Biochemist: What surface does this antibody Fv cover? The target is holo-[acyl-carrier-protein] synthase from an Acidimicrobiaceae bacterium, possibly just one domain of it.

Target sequence: MSTRSSILFKVVSIRTGIDILEVHRMRESILRTPNLRERLFFESEISFAYARANPYGALAARFCAKEAAMKALGKGMRGARFREIEVIRLPTGEPTLRFFGGAKETFLELGVVSLSVSMSHSETIASALCAFVIDEEVTPRS

Starting design: VH: QVQLQESGPGLVAPSQSLSITCTVSGFSLTISYVNWVRQPPGKGLEWLGMISNSGKAYYNSALKSRLSISKDNSKSQVFLKMNSLHTDDTARYYCARSVYLVIKYWGQGTTVTVSS VL: DIVLTQSPASLSASVGETVTITCRASGNVDGFLAWYQQKQGKSPQLLVYYADSLADGVPSRFSGSGSGTQYSLKINSLQPDDFGSYYCQHSYGLWTFGGGTKLEIK

In silico complex, binder last:
């Protein structure tokens, strides 16, 4: 019956996540809980942050970036998954993300063609946004 | 369904310029990066550069002074230009689509010979 | 720029053998490393990306591993279709390819 092509459309979709965190909450949590910093952050992220004038602002921003990425992945993620997402600063200074474990599996399943992450912080507030661009194929239903 | 097809001059004299067109289908240039890679006969792959979805070009640092990459989104075409050709620029030239830091889709390539 | 050094440059092996090809980076590439297979007269094809993720349709006898500056591609139980050239490539900063490894039938 049908003479339809196997592939008729390409569709672009966007998945996003955003997160905001008070810097003092990051500071208080790290100071209170032994090894929390190392459970949440990679050595590269810690080294970057502690080279800054406001290390807890930089850590809070990275926490927000990981949370934003988890939201863009669309899975309910627990705190233990923070070590599955690494904030990378490319030689150009541009931030990007590297994924591991379950987060990597989900990221690969989504078929992301482009990723943007943006972070910012003040003395008191940190925020981040993550966007995935996904190239999907859509076939008409008969 | 993603397809890239290179079209080039075949034979070019030394000191002249090379122009190659990559025509793409199955994806939009407004959302993807396209790379240029070449391979001299019997030798390895050499990344030449890429053009971003926004039109910003990045180049192999050793070749940057001789390269220009541009595109026309409405025609689904990417252009490579290389000036001041040497016989060493004889190679098969590929365009390739990358998806988040990975070259996933390759054209078939076009051979360019630089000879008098 | 980060330079990738592949070894060996060429390798002869028999069907059924297991081989390992290495790729050493002059600086950390943070797992943004891919492996390509190229058969004579054909375009390269993606085998492995993000250091250890197999591309669709690639047999499980291929595996990638490594981190930081050292990466490997392992091919278990070589098949006739596996002979050809192999390249590593990083996408950290400006991109580069390794020099390649030619895998030939012994």
């Amino acid at each position: 019956m049908s003479t339809r092509s196997s592939i008729l459309f390409k569709v672009v979709s966007i998945r996003t996540g955003i997160d905001i965190l008070e810097v003092h909450r990051m500071r208080e949590s790290i100071l209170r809980t032994p090894n929390l910093r190392e459970r949440l952050f990679f050595e590269s992220e810690i080294s970057f942050a502690y080279a800054r004038a406001n290390p807890y602002g930089a850590l809070a921003a990275r926490f927000c970036a990981k949370e934003a990425a988890m939201k863009a992945l669309g899975k309910g993620m627990r705190g233990a998954r923070f070590r599955e997402i690494e904030v990378i600063r490319l030689p150009t200074g541009e931030p990007t993300l590297r994924f591991f474990g379950g987060a990597k599996e989900t990221f690969l399943e989504l078929g992301v063609v482009s990723l943007s992450v943006s972070m910012s912080h003040s003395e008191t507030i940190a925020s981040a946004l993550c966007a995935f661009v996904i190239d999907e194929e859509v076939t008409p239903r008969s | 369904q993603v397809q890239l097809q290179e079209s080039g001059p075949g034979l070019v004299a030394p000191s002249q310029s090379l122009s190659i067109t990559c025509t793409v289908s199955g994806f939009s240039l407004t959302i993807s990066y396209v790379n240029w890679v070449r391979q001299p006969p019997g030798k390895g792959l050499e990344w030449l550069g890429m053009i971003s979805n926004s039109g910003k070009a990045y180049y192999n640092s050793a070749l940057k002074s001789r390269l220009s990459i541009s595109k026309d989104n409405s025609k689904s075409q990417v252009f490579l230009k290389m000036n001041s050709l040497h016989t060493d620029d004889t190679a098969r030239y590929y365009c390739a689509r990358s998806v988040y830091l990975v070259i996933k889709y390759w054209g078939q390539g076009t051979t360019v010979t630089v000879s008098s | 720029d980060i330079v990738l050094t592949q070894s060996p440059a060429s390798l002869s092996a028999s069907v059924g053998e297991t081989v390992t090809i290495t790729c050493r980076a002059s600086g950390n590439v943070d797992g943004f490393l891919a492996w390509y297979q190229q058969k004579q007269g054909k375009s390269p094809q993606l085998l492995v990306y993000y250091a250890d993720s197999l591309a669709d349709g690639v047999p499980s006898r291929f595996s990638g591993s490594g981190s930081g500056t050292q990466y490997s591609l392992k091919i278990n139980s070589l098949q006739p279709d596996d002979f050809g050239s192999y390249y590593c490539q990083h996408s950290y900063g400006l991109w580069t390819f390794g020099g390649g490894t030619k895998l030939e039938i012994k």

Structural biologist: It covers several strands, adjoining loops and the helix bearing Lys104, Phe107 and Leu108, a mix of hydrophobic and charged side chains. All structures and binding effects here are computed rather than measured. Binder residues carry H: or L: for the heavy or light chain, target residues have no prefix, and numbering is sequential along each chain.

Biochemist: Is H:Y100F a tighter or looser binder than the starting design, our incumbent?

Structural biologist: Looser, by prediction. H:Tyr100 in CDR-H3 lies against Phe107 and Leu115, pairs its backbone with Val113, and hydrogen-bonds to Thr96 and the Leu97 backbone. The mutant has no reliable pose. Phenylalanine keeps the ring but lacks the hydroxyl, so those side-chain hydrogen bonds probably matter.

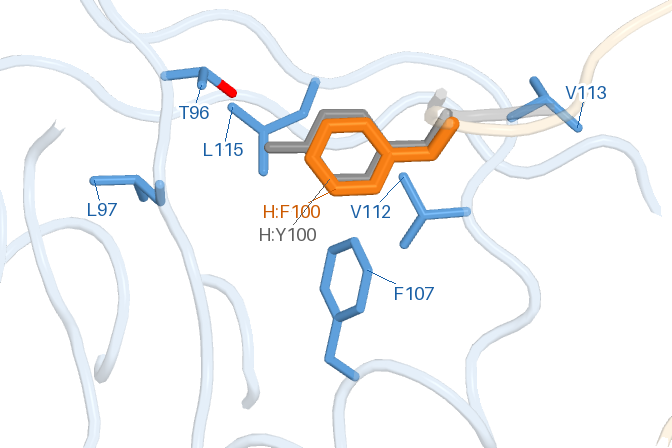
H:Y100F near Thr96, Leu97 and Phe107, with the old side chain gray, the new one orange and target residues blue. Each close-up shows one of several predicted models, with close polar atoms joined by dashes; the discussion ignores those that don't recur across predictions.

Biochemist: After H:I31Y, does the Fv bind more or less avidly?

Structural biologist: Less avidly, the model suggests. H:Ile31 in CDR-H1 nestles against Val12, Val133 and Asp135. With tyrosine the Fv cannot be placed with confidence, perhaps because the ring is too bulky for that patch.

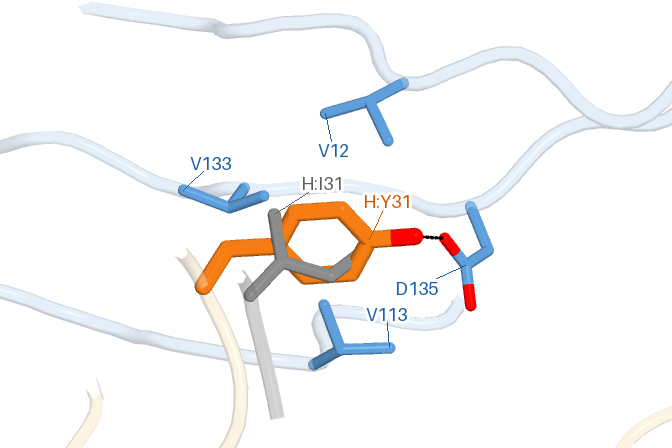
H:I31Y with Val12, Val133 and Asp135.

Biochemist: What would you expect from H:Y100R?

Structural biologist: Expect weaker binding, with an uncertain pose. Arginine can donate hydrogen bonds, but it would bring a charge to Phe107 and Leu115. Taken with the phenylalanine mutant, this suggests the site wants ring and hydroxyl together.

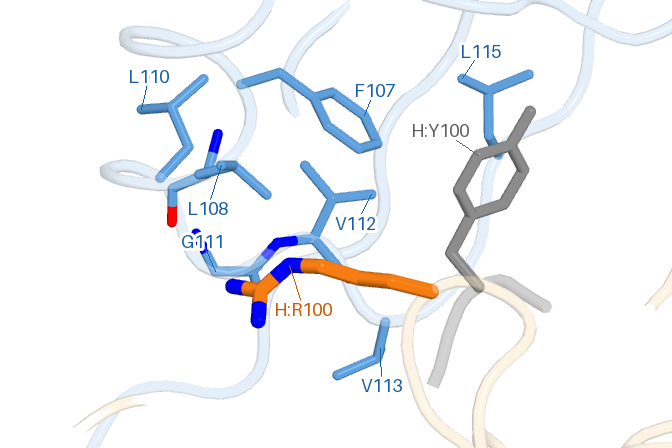
H:Y100R laid onto the earlier pose, near Phe107, Val113 and Leu115.

Biochemist: Where does L:Y50K stand against the incumbent?

Structural biologist: Behind it, as computed. L:Tyr50 in CDR-L2 rests on the helix at Lys104, Phe107 and Leu108. No dependable pose emerges with lysine, which gives up the broad ring and might also repel Lys104.

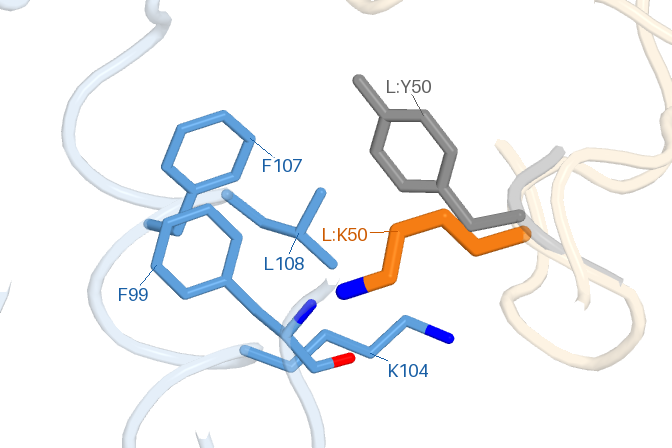
L:Y50K laid onto the earlier pose, near Lys104, Phe107 and Leu108.

Biochemist: Does L:Y50E undermine what the incumbent does well?

Structural biologist: Yes, predicted binding falls, and the pose is again unresolved. Glutamate could in principle pair with Lys104, yet both charges fare worse than tyrosine. Lost packing on the helix is the likelier common cause.

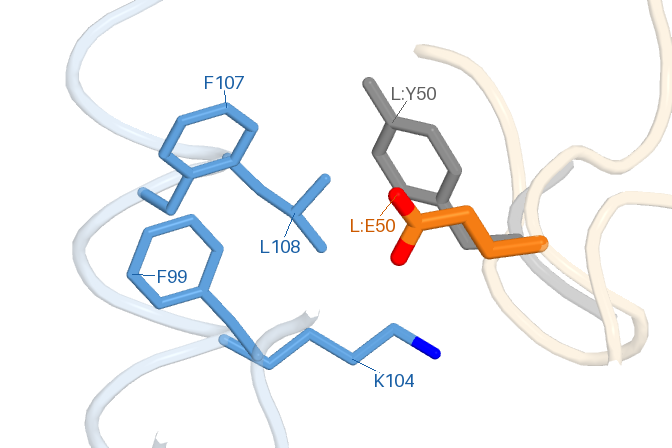
L:Y50E with Lys104, Phe107 and Leu108.

Biochemist: Is L:Y92L tighter or looser?

Structural biologist: Looser in the model. L:Tyr92 in CDR-L3 leans on Leu90 and Pro91, whereas the leucine mutant finds no convincing placement. Aromatic rings stack well on proline, so hydrophobicity alone may not suffice.

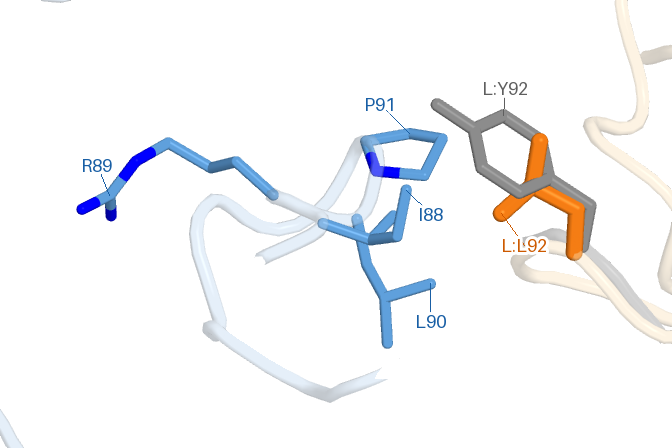
L:Y92L laid onto the earlier pose, near Leu90 and Pro91.

Biochemist: With H:I31V, is binding more or less avid?

Structural biologist: Less avid, by prediction, and the pose is in doubt. Valine is just one carbon short of the isoleucine that meets Val12, Val133 and Asp135. Since larger and smaller replacements both lose, I infer a close fit.

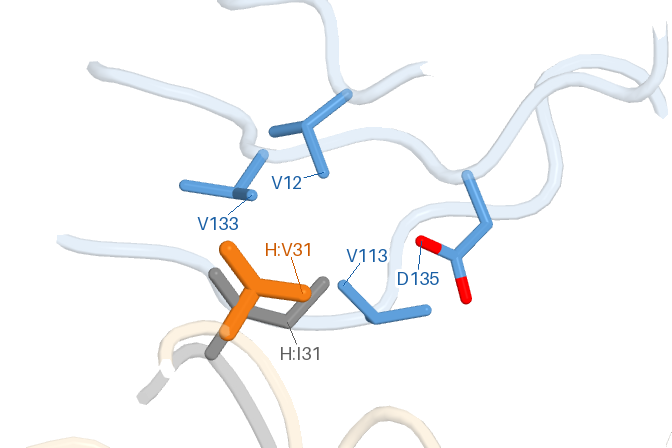
H:I31V with Val12, Val133 and Asp135.

Biochemist: What should I expect of L:G93P?

Structural biologist: Expect weaker binding, most likely. L:Gly93 only grazes Leu90 and Pro91, and the mutant has no trustworthy pose. Proline restricts the backbone, which could distort CDR-L3 next to L:Tyr92.

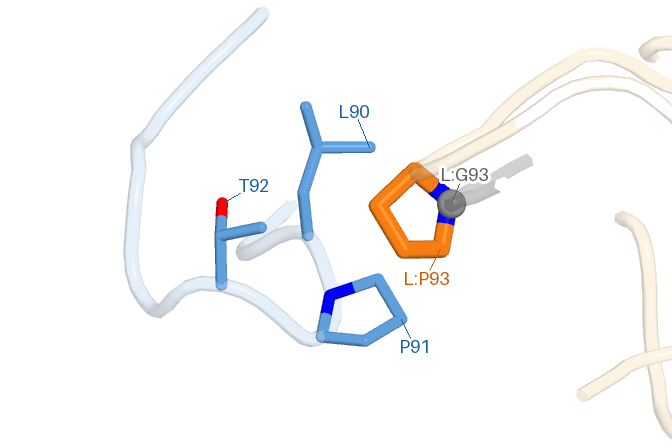
L:G93P laid onto the earlier pose, near Leu90, Pro91 and Thr92.

Biochemist: Where does H:A57T stand?

Structural biologist: Far ahead in predicted binding, and it becomes the incumbent. Neither alanine nor threonine at this CDR-H2 position touches the target consistently, so contacts don't explain the gain. Threonine might steady the local fold, but that is conjecture.

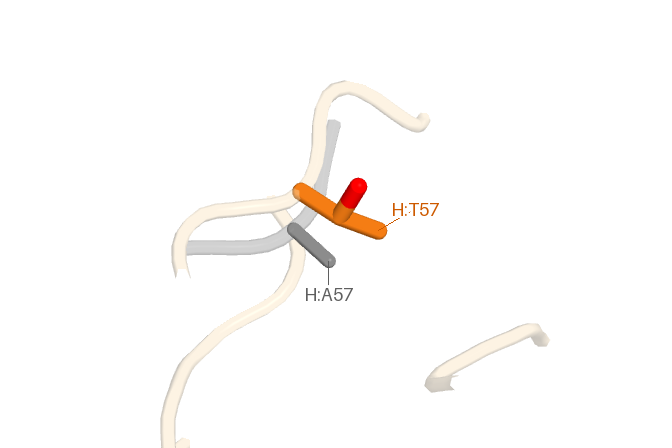
H:A57T, with no target residue close enough to draw.

Biochemist: Does L:G93R undermine this new incumbent?

Structural biologist: Yes, severely, according to the prediction. Glycine's faint contact with Leu90 and Pro91 gives way to an undetermined pose. A long, charged side chain may be hard to house beside these nonpolar residues.

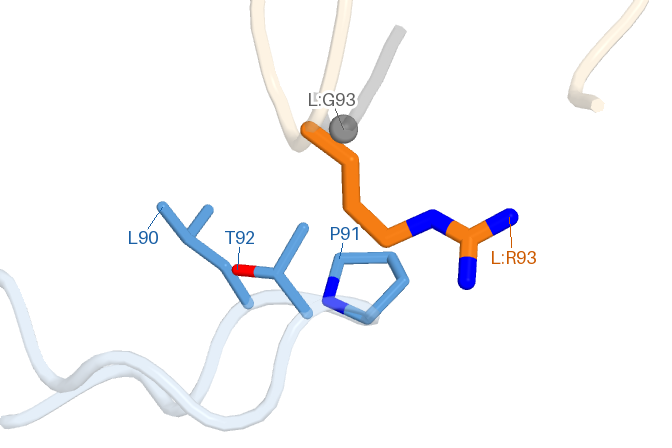
L:G93R laid onto the earlier pose, near Leu90, Pro91 and Thr92.

Biochemist: Is H:V99M tighter or looser?

Structural biologist: Tighter, as modelled, so it joins H:A57T in the incumbent. H:Val99 in CDR-H3 packs against Val113, and methionine keeps that contact while reaching Gly111. Its longer, flexible side chain plausibly covers the backbone that glycine leaves exposed.

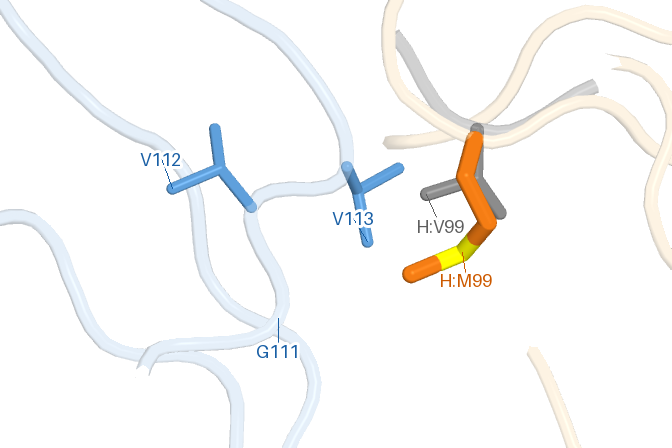
H:V99M with Gly111, Val112 and Val113.

Biochemist: After H:S98Q, does it bind more or less avidly?

Structural biologist: Much less avidly, the computation indicates. H:Ser98 merely brushes Val113, and glutamine leaves the pose unsettled. Direct contacts explain little, though extra bulk could disturb CDR-H3, where neighboring H:Arg97 forms a salt bridge with Asp135.

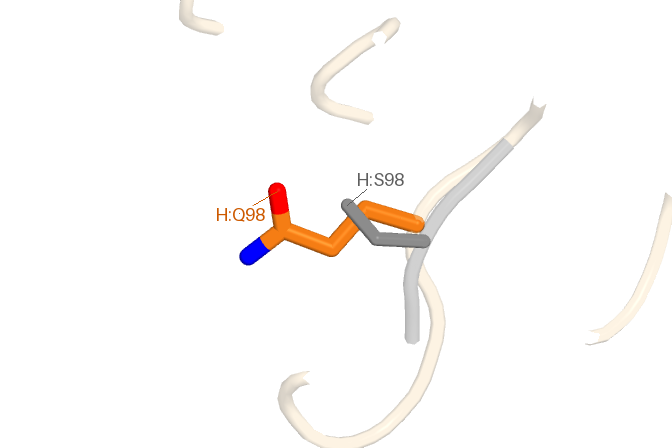
H:S98Q laid onto the earlier pose, with no target residue close enough to draw.

Biochemist: What would you expect from L:D30R?

Structural biologist: Expect stronger binding, and the incumbent takes on this edit too. L:Asp30 in CDR-L1 packs on Ile88 and hydrogen-bonds through its backbone to Arg98; in the starting design it also sits near the like charge of Glu86. Arginine keeps both contacts and adds a salt bridge with Glu86 and a hydrogen bond to Ser44. Matching the target's charge probably explains the gain.

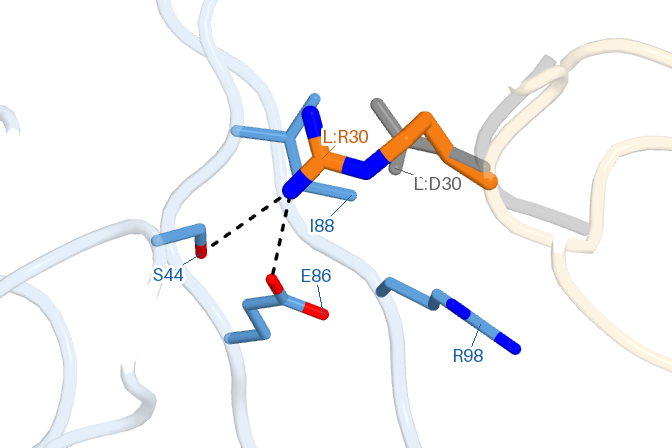
L:D30R with Ser44, Glu86, Ile88 and Arg98.

Biochemist: Where does L:G93Y stand?

Structural biologist: About level in predicted binding, so glycine stays. Where glycine now just skims Pro91, tyrosine settles against Pro91 and Thr92, without evident benefit. There is apparently room for a ring, so size alone is unlikely to explain the proline and arginine results.

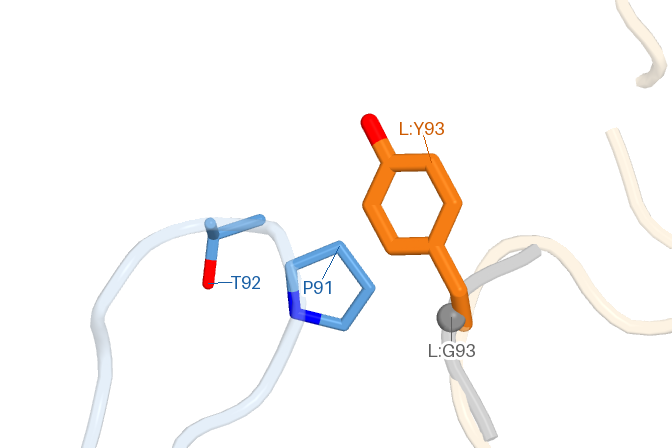
L:G93Y with Pro91 and Thr92.

Biochemist: Does H:S32R undermine the incumbent?

Structural biologist: Yes, the predicted loss is large. H:Ser32 in CDR-H1 has only a glancing contact with Val113, and the mutant cannot be positioned reliably. Although Asp135 is nearby, arginine may crowd the snug fit of H:Ile31.

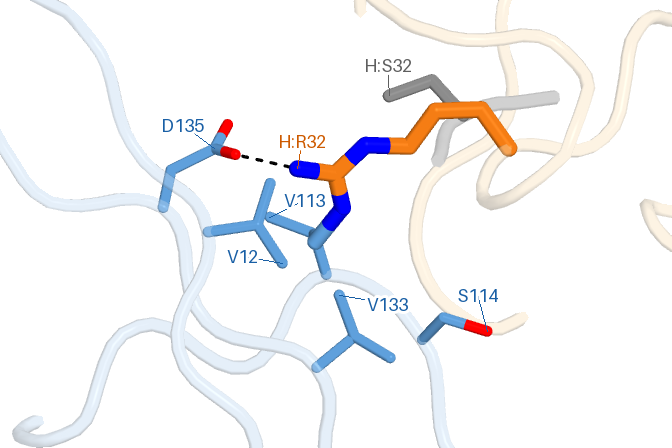
H:S32R with Val12, Val113, Val133 and Asp135.

Biochemist: Is H:L101K tighter or looser?

Structural biologist: Neither; computed affinity roughly matches the incumbent's, and leucine stays. H:Leu101 in CDR-H3 makes no lasting target contact. Lysine reaches Leu90, but L:Phe32 loses its packing on Arg98, so the changes may cancel.

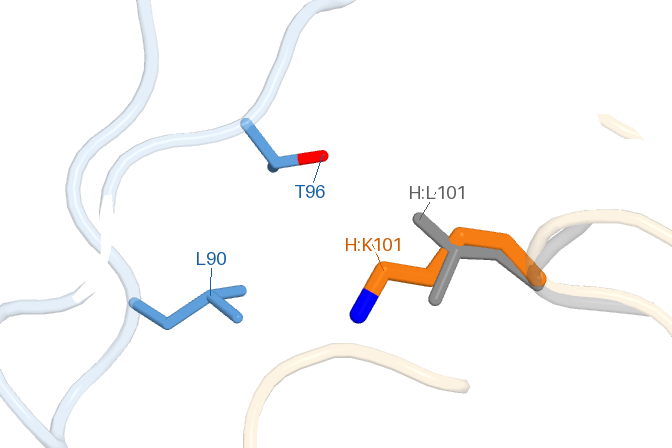
H:L101K with Leu90 and Thr96.

Biochemist: Which design is best overall?

Structural biologist: The one carrying H:A57T/H:V99M/L:D30R. Its modelled interface is confident, and it is predicted to bind far better than the start.

Final design: VH: QVQLQESGPGLVAPSQSLSITCTVSGFSLTISYVNWVRQPPGKGLEWLGMISNSGKTYYNSALKSRLSISKDNSKSQVFLKMNSLHTDDTARYYCARSMYLVIKYWGQGTTVTVSS VL: DIVLTQSPASLSASVGETVTITCRASGNVRGFLAWYQQKQGKSPQLLVYYADSLADGVPSRFSGSGSGTQYSLKINSLQPDDFGSYYCQHSYGLWTFGGGTKLEIK

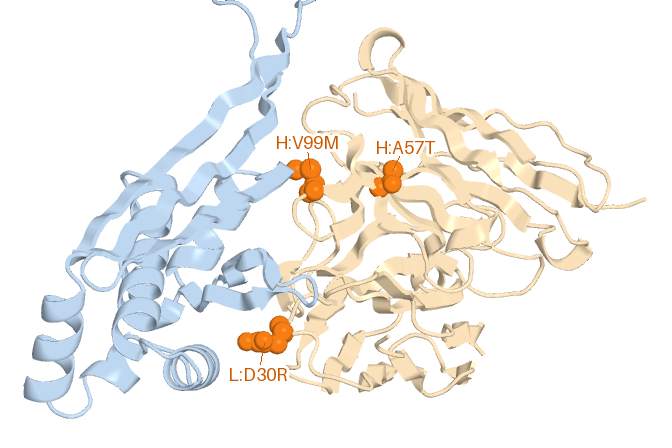
The final complex, with the target pale blue, the binder pale orange and the changed side chains as orange spheres.

Biochemist: So what does this target want from a binder?

Structural biologist: The predictions favor tyrosines at three places: H:Tyr100 for both packing and hydrogen bonds, L:Tyr50 on the helix, and L:Tyr92 against Leu90 and Pro91. They favor H:Ile31 on the Val12 and Val133 patch, H:Met99 reaching Gly111, and H:Thr57 for reasons the contacts don't reveal.

Charges seem most useful facing an opposite partner, as L:Arg30 faces Glu86. H:Arg97 with Asp135 and L:Asp52 with Lys104 follow that pattern, though neither is varied here.

The predictions argue against trading those tyrosines for charged or purely hydrophobic residues, resizing H:Ile31, enlarging H:Ser32 or H:Ser98, and replacing L:Gly93 with proline or arginine. A residue that hardly touches the target can still be sensitive to change, and an added contact does not guarantee a predicted gain.